A site that mixes positive charge, exposed backbone and nonpolar surface poses a chemical problem: a binder has to cover the greasy parts while compensating any polar group that it strips of water. The acylphosphatase of Thermococcus kodakarensis presented such a site, with several arginines and a tryptophan beside a glycine-rich loop and a proline-containing loop. All structures here were computed, and every change in binding was a prediction rather than a measurement.

Target sequence: MKRVRAHLRIYGRVQGVGFRWSMSREARKLGVHGWVRNLPDGTVEAVIEGDPERVEALIGWAHQGPPLARVTRVEVKWEEPEGLEGFKVVG

Starting minibinder, 91 residues: SLTLEEKLELIVKKVKEKGFENASKEGDQFFSLVQEAMEDPEEKKKVKEKILKFIEETPASMKLLKAMLYYGIIIMDDDEEAKKEAKKILQ

Computed backbone of the complex, before any changes:
Amino acid sequence: MKRVRAHLRIYGRVQGVGFRWSMSREARKLGVHGWVRNLPDGTVEAVIEGDPERVEALIGWAHQGPPLARVTRVEVKWEEPEGLEGFKVVG
Amino acid sequence: SLTLEEKLELIVKKVKEKGFENASKEGDQFFSLVQEAMEDPEEKKKVKEKILKFIEETPASMKLLKAMLYYGIIIMDDDEEAKKEAKKILQ
Repeated sequence: MKRVRAHLRIYGRVQGVGFRWSMSREARKLGVHGWVRNLPDGTVEAVIEGDPERVEALIGWAHQGPPLARVTRVEVKWEEPEGLEGFKVVG
Repeated sequence: SLTLEEKLELIVKKVKEKGFENASKEGDQFFSLVQEAMEDPEEKKKVKEKILKFIEETPASMKLLKAMLYYGIIIMDDDEEAKKEAKKILQ
């Protein structure tokens, strides 16, 4: 089975809106592994790994975010998987 | 030290004072507090009841604060009625 990894940078009103916690819940529902954190510049950074269809679904969700978010851009960089397990809010 | 209910009260007060758009730190504090409350069933019950009281007391003109409060309920109980109410508020 193919495993993919995406490195995301998420722009907009994305901090203080429950983005990280909502993303962790969505990731767990989808069976996608990785982590998410706030960056000092007001953006959200995430790395997500898993089945290609599930990873694409989570990227799609990230373009909307939780209802309070206003996402203006999602940058995606595809990387070689590292075998992450579980999903964590790391900062 | 402050109880979770007292911390919640301070967070909501600051969001009201600053406006939701300027209160991303307080928003992050709110969602962290909700996650902390979930670790103890007694704390979860107390915090949920306090959030529901704030929802009742928050004027309709403060849509984003009200939606944040509903999102706390959604995180705690995966509550379908809270999901519907949050969507109505933001439409």

In the starting model, binder helix 2 placed D28 against target G16, R20 and N38, F31 against V17, G18 and W21, and Q35 against W21. Binder F20, L64, Y71 and L90 gathered around target P67 and L68, while binder E21 and D78 paired with target R13 and R25, respectively. Each trial was made from, and compared with, the best variant so far, called the working design.

The first trial, E21Q, was predicted to be neutral. Binder E21, in a loop, had formed a salt bridge with target R13, which the uncharged glutamine only grazed. The bridge apparently contributed little, as is common for ion pairs that compete with water. The working design stayed as it was.

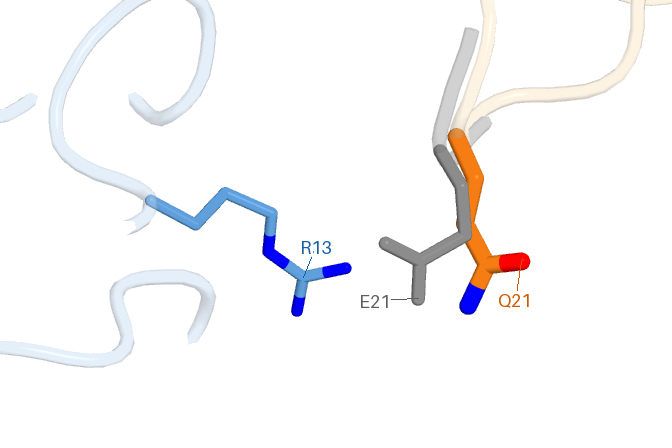
E21Q beside target R13, with the old side chain in gray, the new one in orange and the target in blue. Dashes in these pictures mark polar contacts in a single prediction; the discussion ignores those that don't recur across predictions.

S24P and F31T, made together in helix 2, left predicted affinity about the same and were not kept. Proline, like serine, only brushed target Q15 and G16. Threonine held on to target G18 and W21 but lacked the phenylalanine's packing on V17, while binder Y71 gained a hydrogen bond to target S22. Losses and gains may have cancelled, but neither substitution was tested alone.

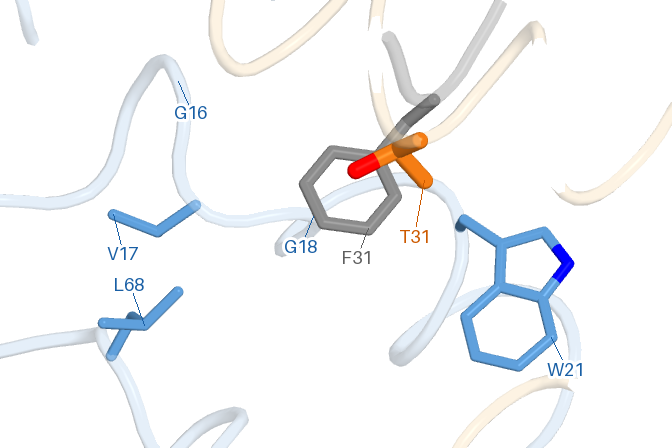
F31T with target G16, V17, G18, W21 and L68.

With S32D, also in helix 2, the modelled interface improved greatly. Serine had scarcely reached target W21, whereas aspartate hydrogen-bonded to it and formed a salt bridge with target R20. A carboxylate can serve an indole NH and a guanidinium at once, which probably explained the gain. Elsewhere, binder Y71 gained a hydrogen bond to target S22, and binder F31 lost its packing on W21. S32D entered the working design.

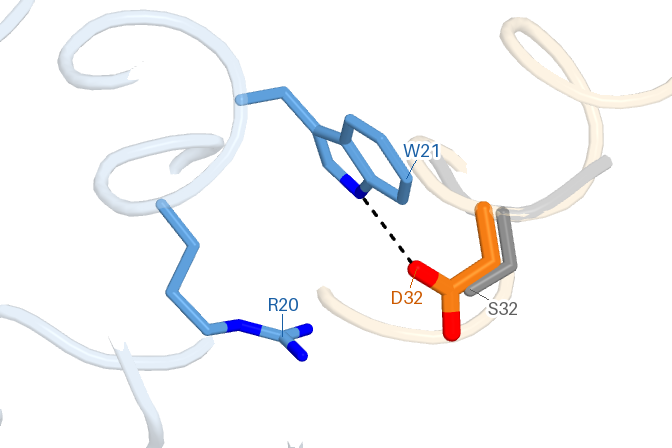
S32D with target R20 and W21.

D32V was predicted to be strongly deleterious. Valine rested against target W21 but could form neither the hydrogen bond to it nor the salt bridge with R20. Taken with the serine result, this suggested that the position rewarded polar complementarity far more than simple contact with the ring. D32 was retained.

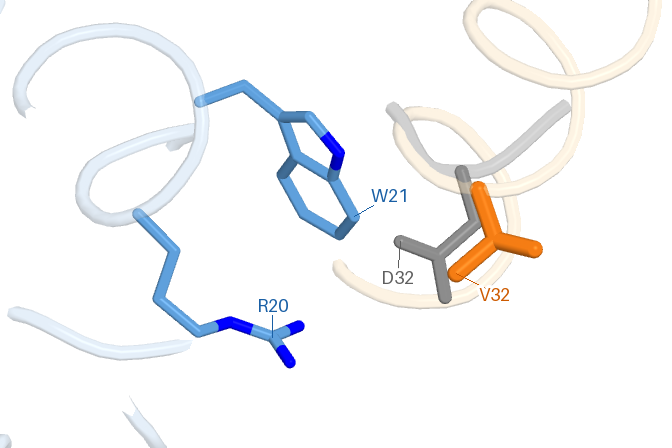
D32V with target R20 and W21.

The loop substitution F20D was expected to reduce affinity sharply, and was dropped. Phenylalanine had lain against target V17 and L68, a nonpolar patch with little to offer a charged group. The variant could not be placed reliably on the target, so the aspartate's contacts were unknown, and lost hydrophobic packing was only a plausible explanation.

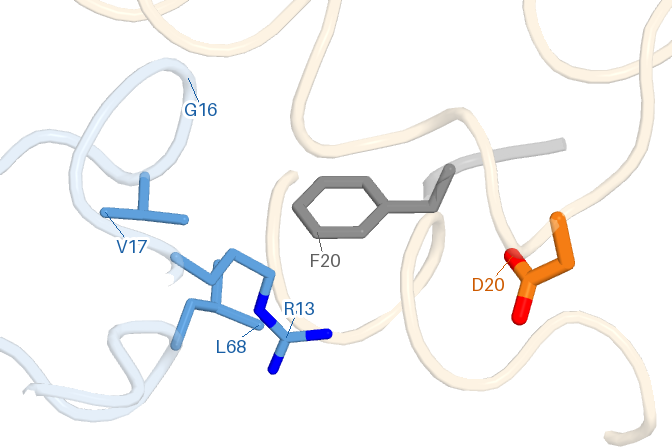
F20D, laid onto the earlier design's pose, with target R13, G16, V17 and L68.

In helix 4, L64Y made no appreciable difference to predicted binding. In the working design, leucine made only glancing contact with target R13 and L68, and tyrosine merely skimmed L68. Binder F31 also lost its packing on target G16. Position 64 seemed too peripheral for the larger ring to matter, and leucine stayed.

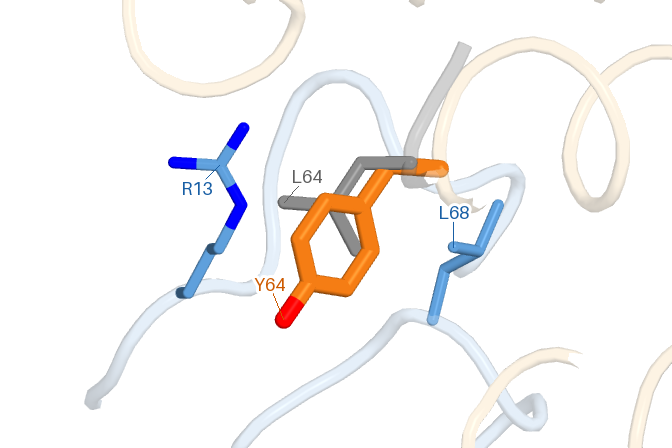
L64Y with target R13 and L68.

The modelled interface deteriorated severely with F31L. The phenylalanine had covered target G16, V17 and G18, where the glycines leave backbone accessible to a flat ring. The leucine variant gave no trustworthy bound arrangement and was discarded. Yet threonine had been tolerated alongside S24P in an earlier background, so a strict need for an aromatic ring did not follow, and the difference remained unexplained.

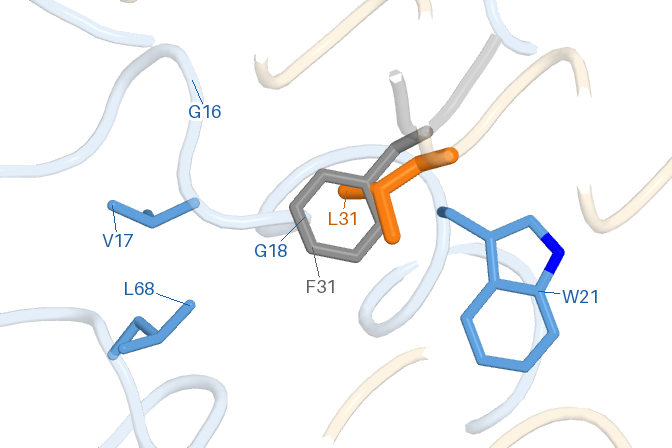
F31L with target G16, V17, G18, W21 and L68.

The pairing of Q35E in helix 2 with A67G in helix 4 was predicted to be beneficial. Glutamate preserved the glutamine's packing on target W21 and added a salt bridge with target R25, against which binder I75 now also settled. Glycine, like alanine, hardly touched target L68. The new charge pair was the likelier cause, but the trial did not separate the substitutions, and both were carried forward.

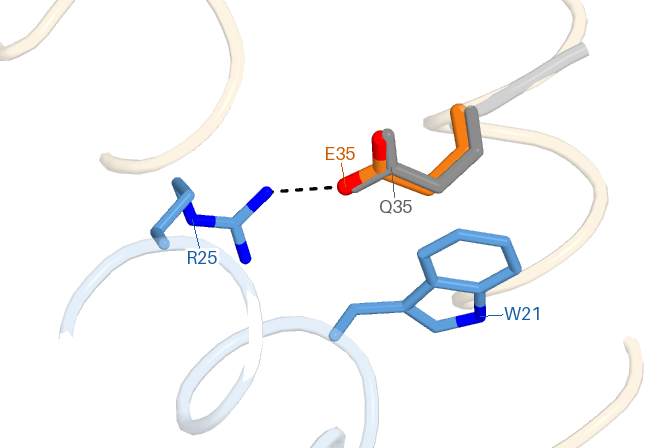
Q35E with target W21 and R25.

F20Q brought a large loss in predicted affinity. The phenylalanine's packing on target V17 gave way to a faint contact with G16. The salt bridge from binder D32 to target R20 disappeared too, as did the contact of binder I75 with target R25. Since a charged and a neutral polar residue had both fared badly, this loop position probably needed nonpolar bulk. F20 remained.

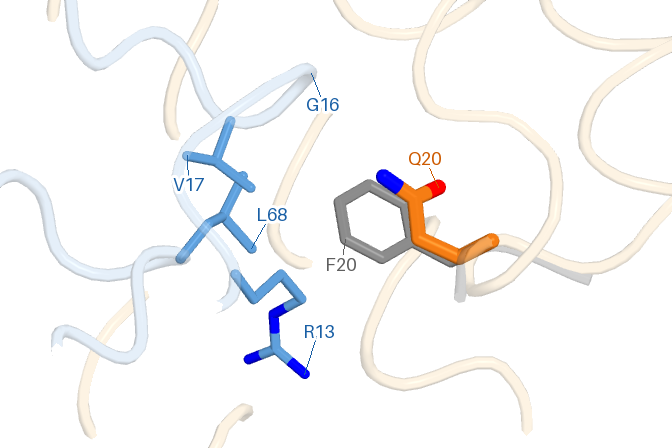
F20Q with target R13, G16, V17 and L68.

F31W was predicted to be highly deleterious and was set aside. Tryptophan still covered target V17 and G18, reached W21 and L68, and hydrogen-bonded to the G16 backbone. However, binder D32 lost its hydrogen bond to target W21, and binder I75 left target R25. The larger ring may have disturbed its surroundings, showing why a residue cannot be judged by its own contacts alone.

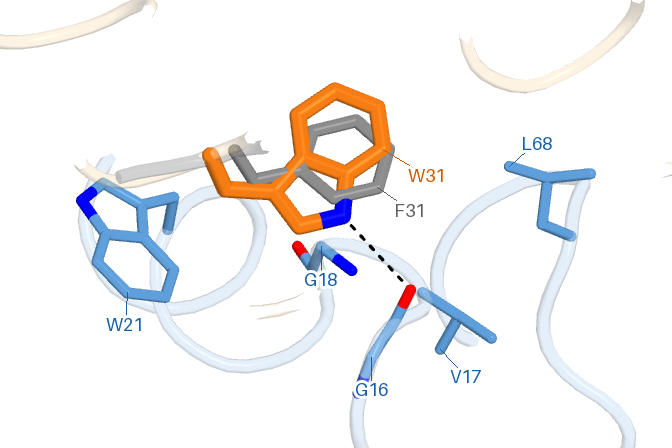
F31W with target G16, V17, G18, W21 and L68.

When G27H in helix 2 was combined with Y71V in helix 4, the modelled interface deteriorated greatly. Histidine pressed on target G16, which glycine had barely met. Valine kept the tyrosine's contact with target P66 but lost P67 and the hydrogen bond to S22. The binder shifted, losing the links from its F20, E21 and D28 to target V17, R13 and the G16 backbone, respectively. New contacts from binder F31, I74 and D78 to target W21, P67 and K29 evidently did not compensate. Either substitution could have been responsible, and neither was kept.

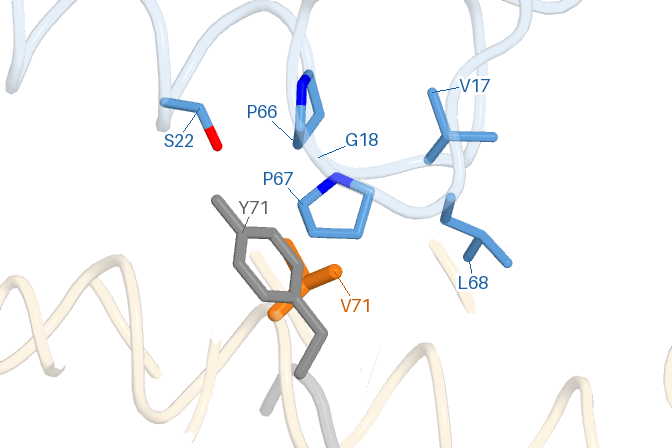
Y71V with target V17, G18, S22, P66, P67 and L68.

Y71F, on its own, was expected to reduce affinity greatly. Phenylalanine preserved the packing on target P66 and P67 but lacked the hydroxyl that had bonded to S22. This pointed to the hydrogen bond as important in the working design, perhaps because the serine would otherwise be covered without a partner. Tyrosine stayed.

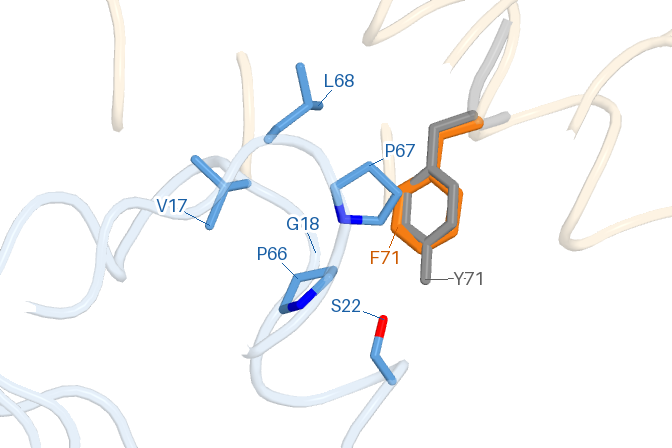
Y71F with target V17, G18, S22, P66, P67 and L68.

Together, G27V and A37V in helix 2 were predicted to be strongly deleterious. Position 37 had no stable contact with the target before or after, while V27 now leaned on target G16. Binder F20 lost target V17, binder F31 lost G16 and V17, and binder D28, F31 and D32 gained packing on target W21. As with histidine, a side chain at 27 may have crowded the glycine-rich loop, although an effect of A37V on the binder's fold could not be excluded. Both were dropped.

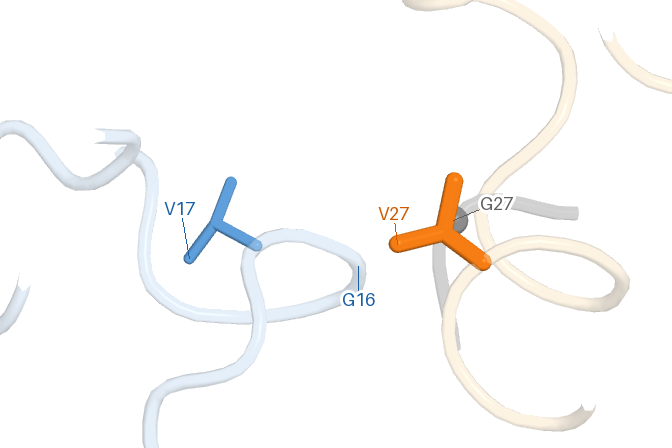
G27V with target G16 and V17.

I75M, in helix 4, was expected to enhance affinity. Isoleucine had packed only against target R25. Methionine kept that contact, extended to target W21 and made a hydrogen bond to R25 through its own backbone. Its longer, unbranched side chain may have fitted better between the indole and the arginine. M75 joined the working design.

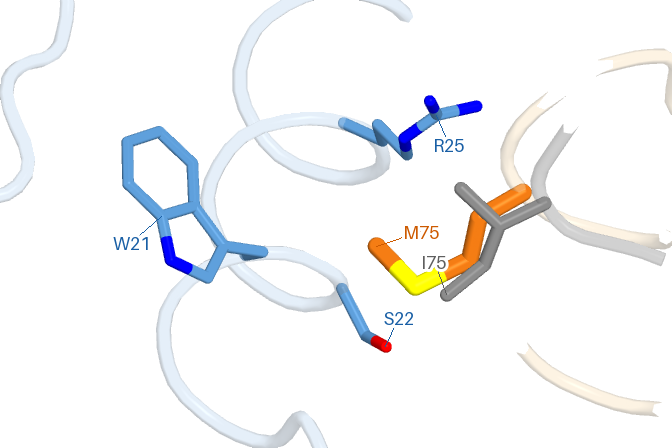
I75M with target W21, S22 and R25.

A86L, in helix 5, improved the modelled interface. Alanine had made no persistent contact, whereas leucine reached target P67, and binder S24 also came to rest on target Q15. Proline offers a nonpolar ring, so the leucine plausibly extended the hydrophobic cover already supplied by binder Y71 and L90. The substitution was carried forward.

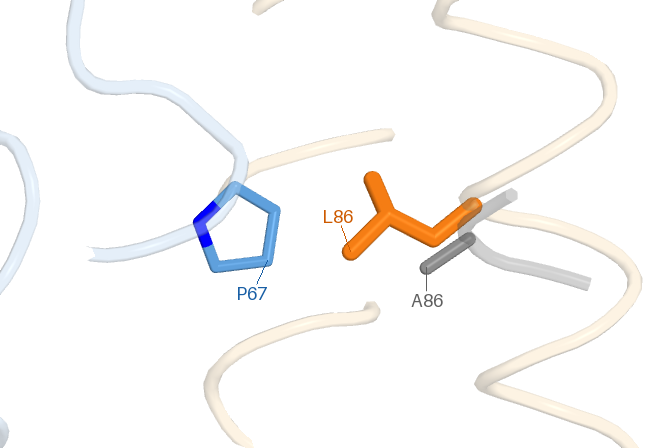
A86L with target P67.

The prediction for M75L was neutral. Leucine retained the packing and the backbone hydrogen bond with target R25 but gave up W21. This suggested that methionine's advantage over isoleucine owed less to touching the tryptophan than to engaging the arginine, perhaps more easily done without branching at the beta carbon. The working design kept methionine.

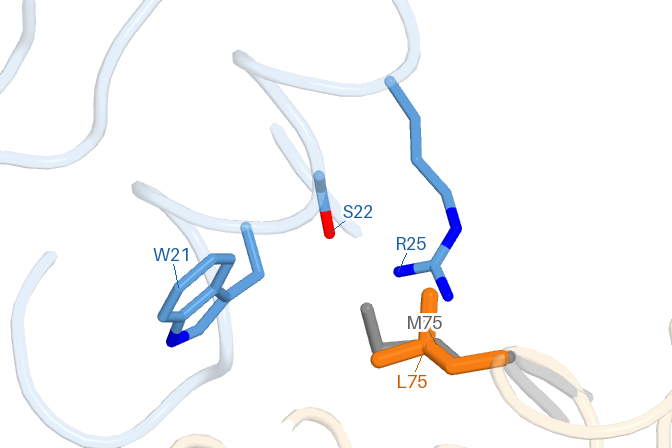
M75L with target W21, S22 and R25.

With D28Y in helix 2, predicted affinity fell steeply. Aspartate had formed a salt bridge with target R20 and hydrogen bonds with N38 and the G16 backbone, while tyrosine merely lay against R20. Binder S24, D32 and E35 also lost, respectively, packing on target Q15, the hydrogen bond to W21 and the salt bridge with R25, although binder D78 gained a bridge to R25. A bulky neutral ring apparently could not stand in for a compact carboxylate, and D28 stayed.

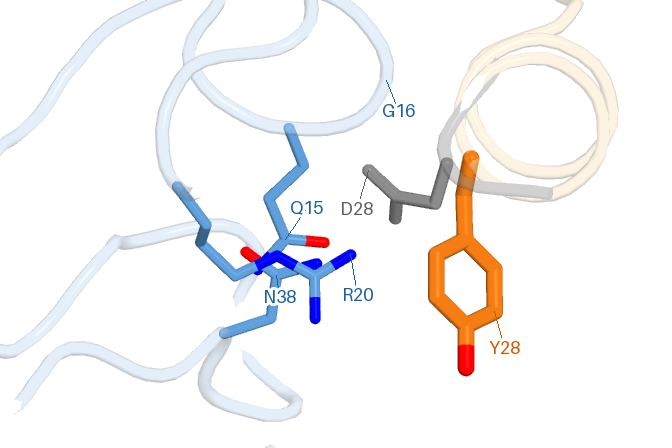
D28Y with target Q15, G16, R20 and N38.

E21W in the loop, combined with L90W in helix 5, was predicted to be deleterious. At binder position 21, packing replaced the salt bridge with target R13. At position 90, tryptophan kept the leucine's contact with target P67, hydrogen-bonded to its backbone and reached L68. Binder S24 lost its packing on target Q15. Since removing the same salt bridge with E21Q had been neutral, the contacts did not clearly explain the decline. Neither substitution could be singled out, and neither was kept.

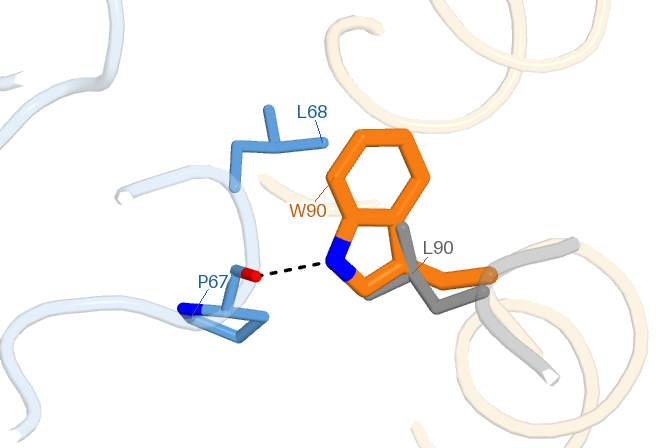
L90W with target P67 and L68.

The best design overall carried S32D, Q35E, A67G, I75M and A86L. It was predicted to bind far better than the start, and its interface was modelled with confidence.

Final sequence: SLTLEEKLELIVKKVKEKGFENASKEGDQFFDLVEEAMEDPEEKKKVKEKILKFIEETPASMKLLKGMLYYGIIMMDDDEEAKKELKKILQ

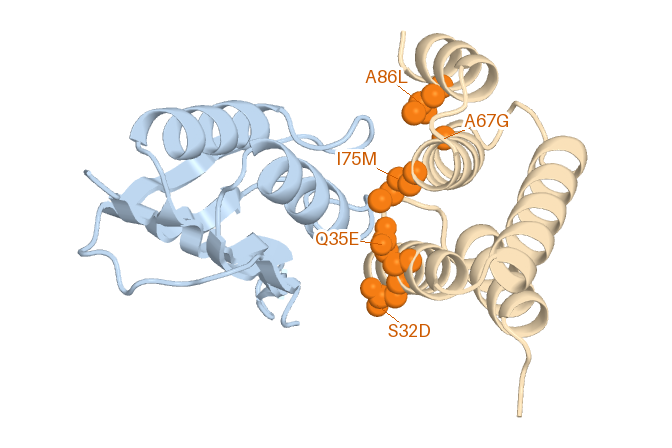
The final complex, with the target in pale blue, the binder in pale orange and the side chains that differ from the start as orange spheres.

The predictions favored an acidic face on binder helix 2. Aspartates at 28 and 32 shared target R20 and hydrogen-bonded to nearby groups, and a glutamate at 35 met target R25, though it was tested only with A67G. Around this polar core they favored fitted nonpolar groups: phenylalanines at binder 20 and 31 over target V17 and its loop, methionine or leucine at 75 against target R25, and leucine at 86 on target P67. At binder 71 they favored tyrosine, with its ring on the target's prolines and its hydroxyl on S22. Binder positions 21 and 64 tolerated glutamine and tyrosine, respectively.

The predictions argued against polar residues at binder 20, loss of the carboxylate at 28 or 32, leucine or tryptophan at 31, and removal of the hydroxyl at 71. Less certainly, because the evidence came from paired substitutions, they favored leaving glycine at 27 and avoiding the combination of tryptophans at 21 and 90.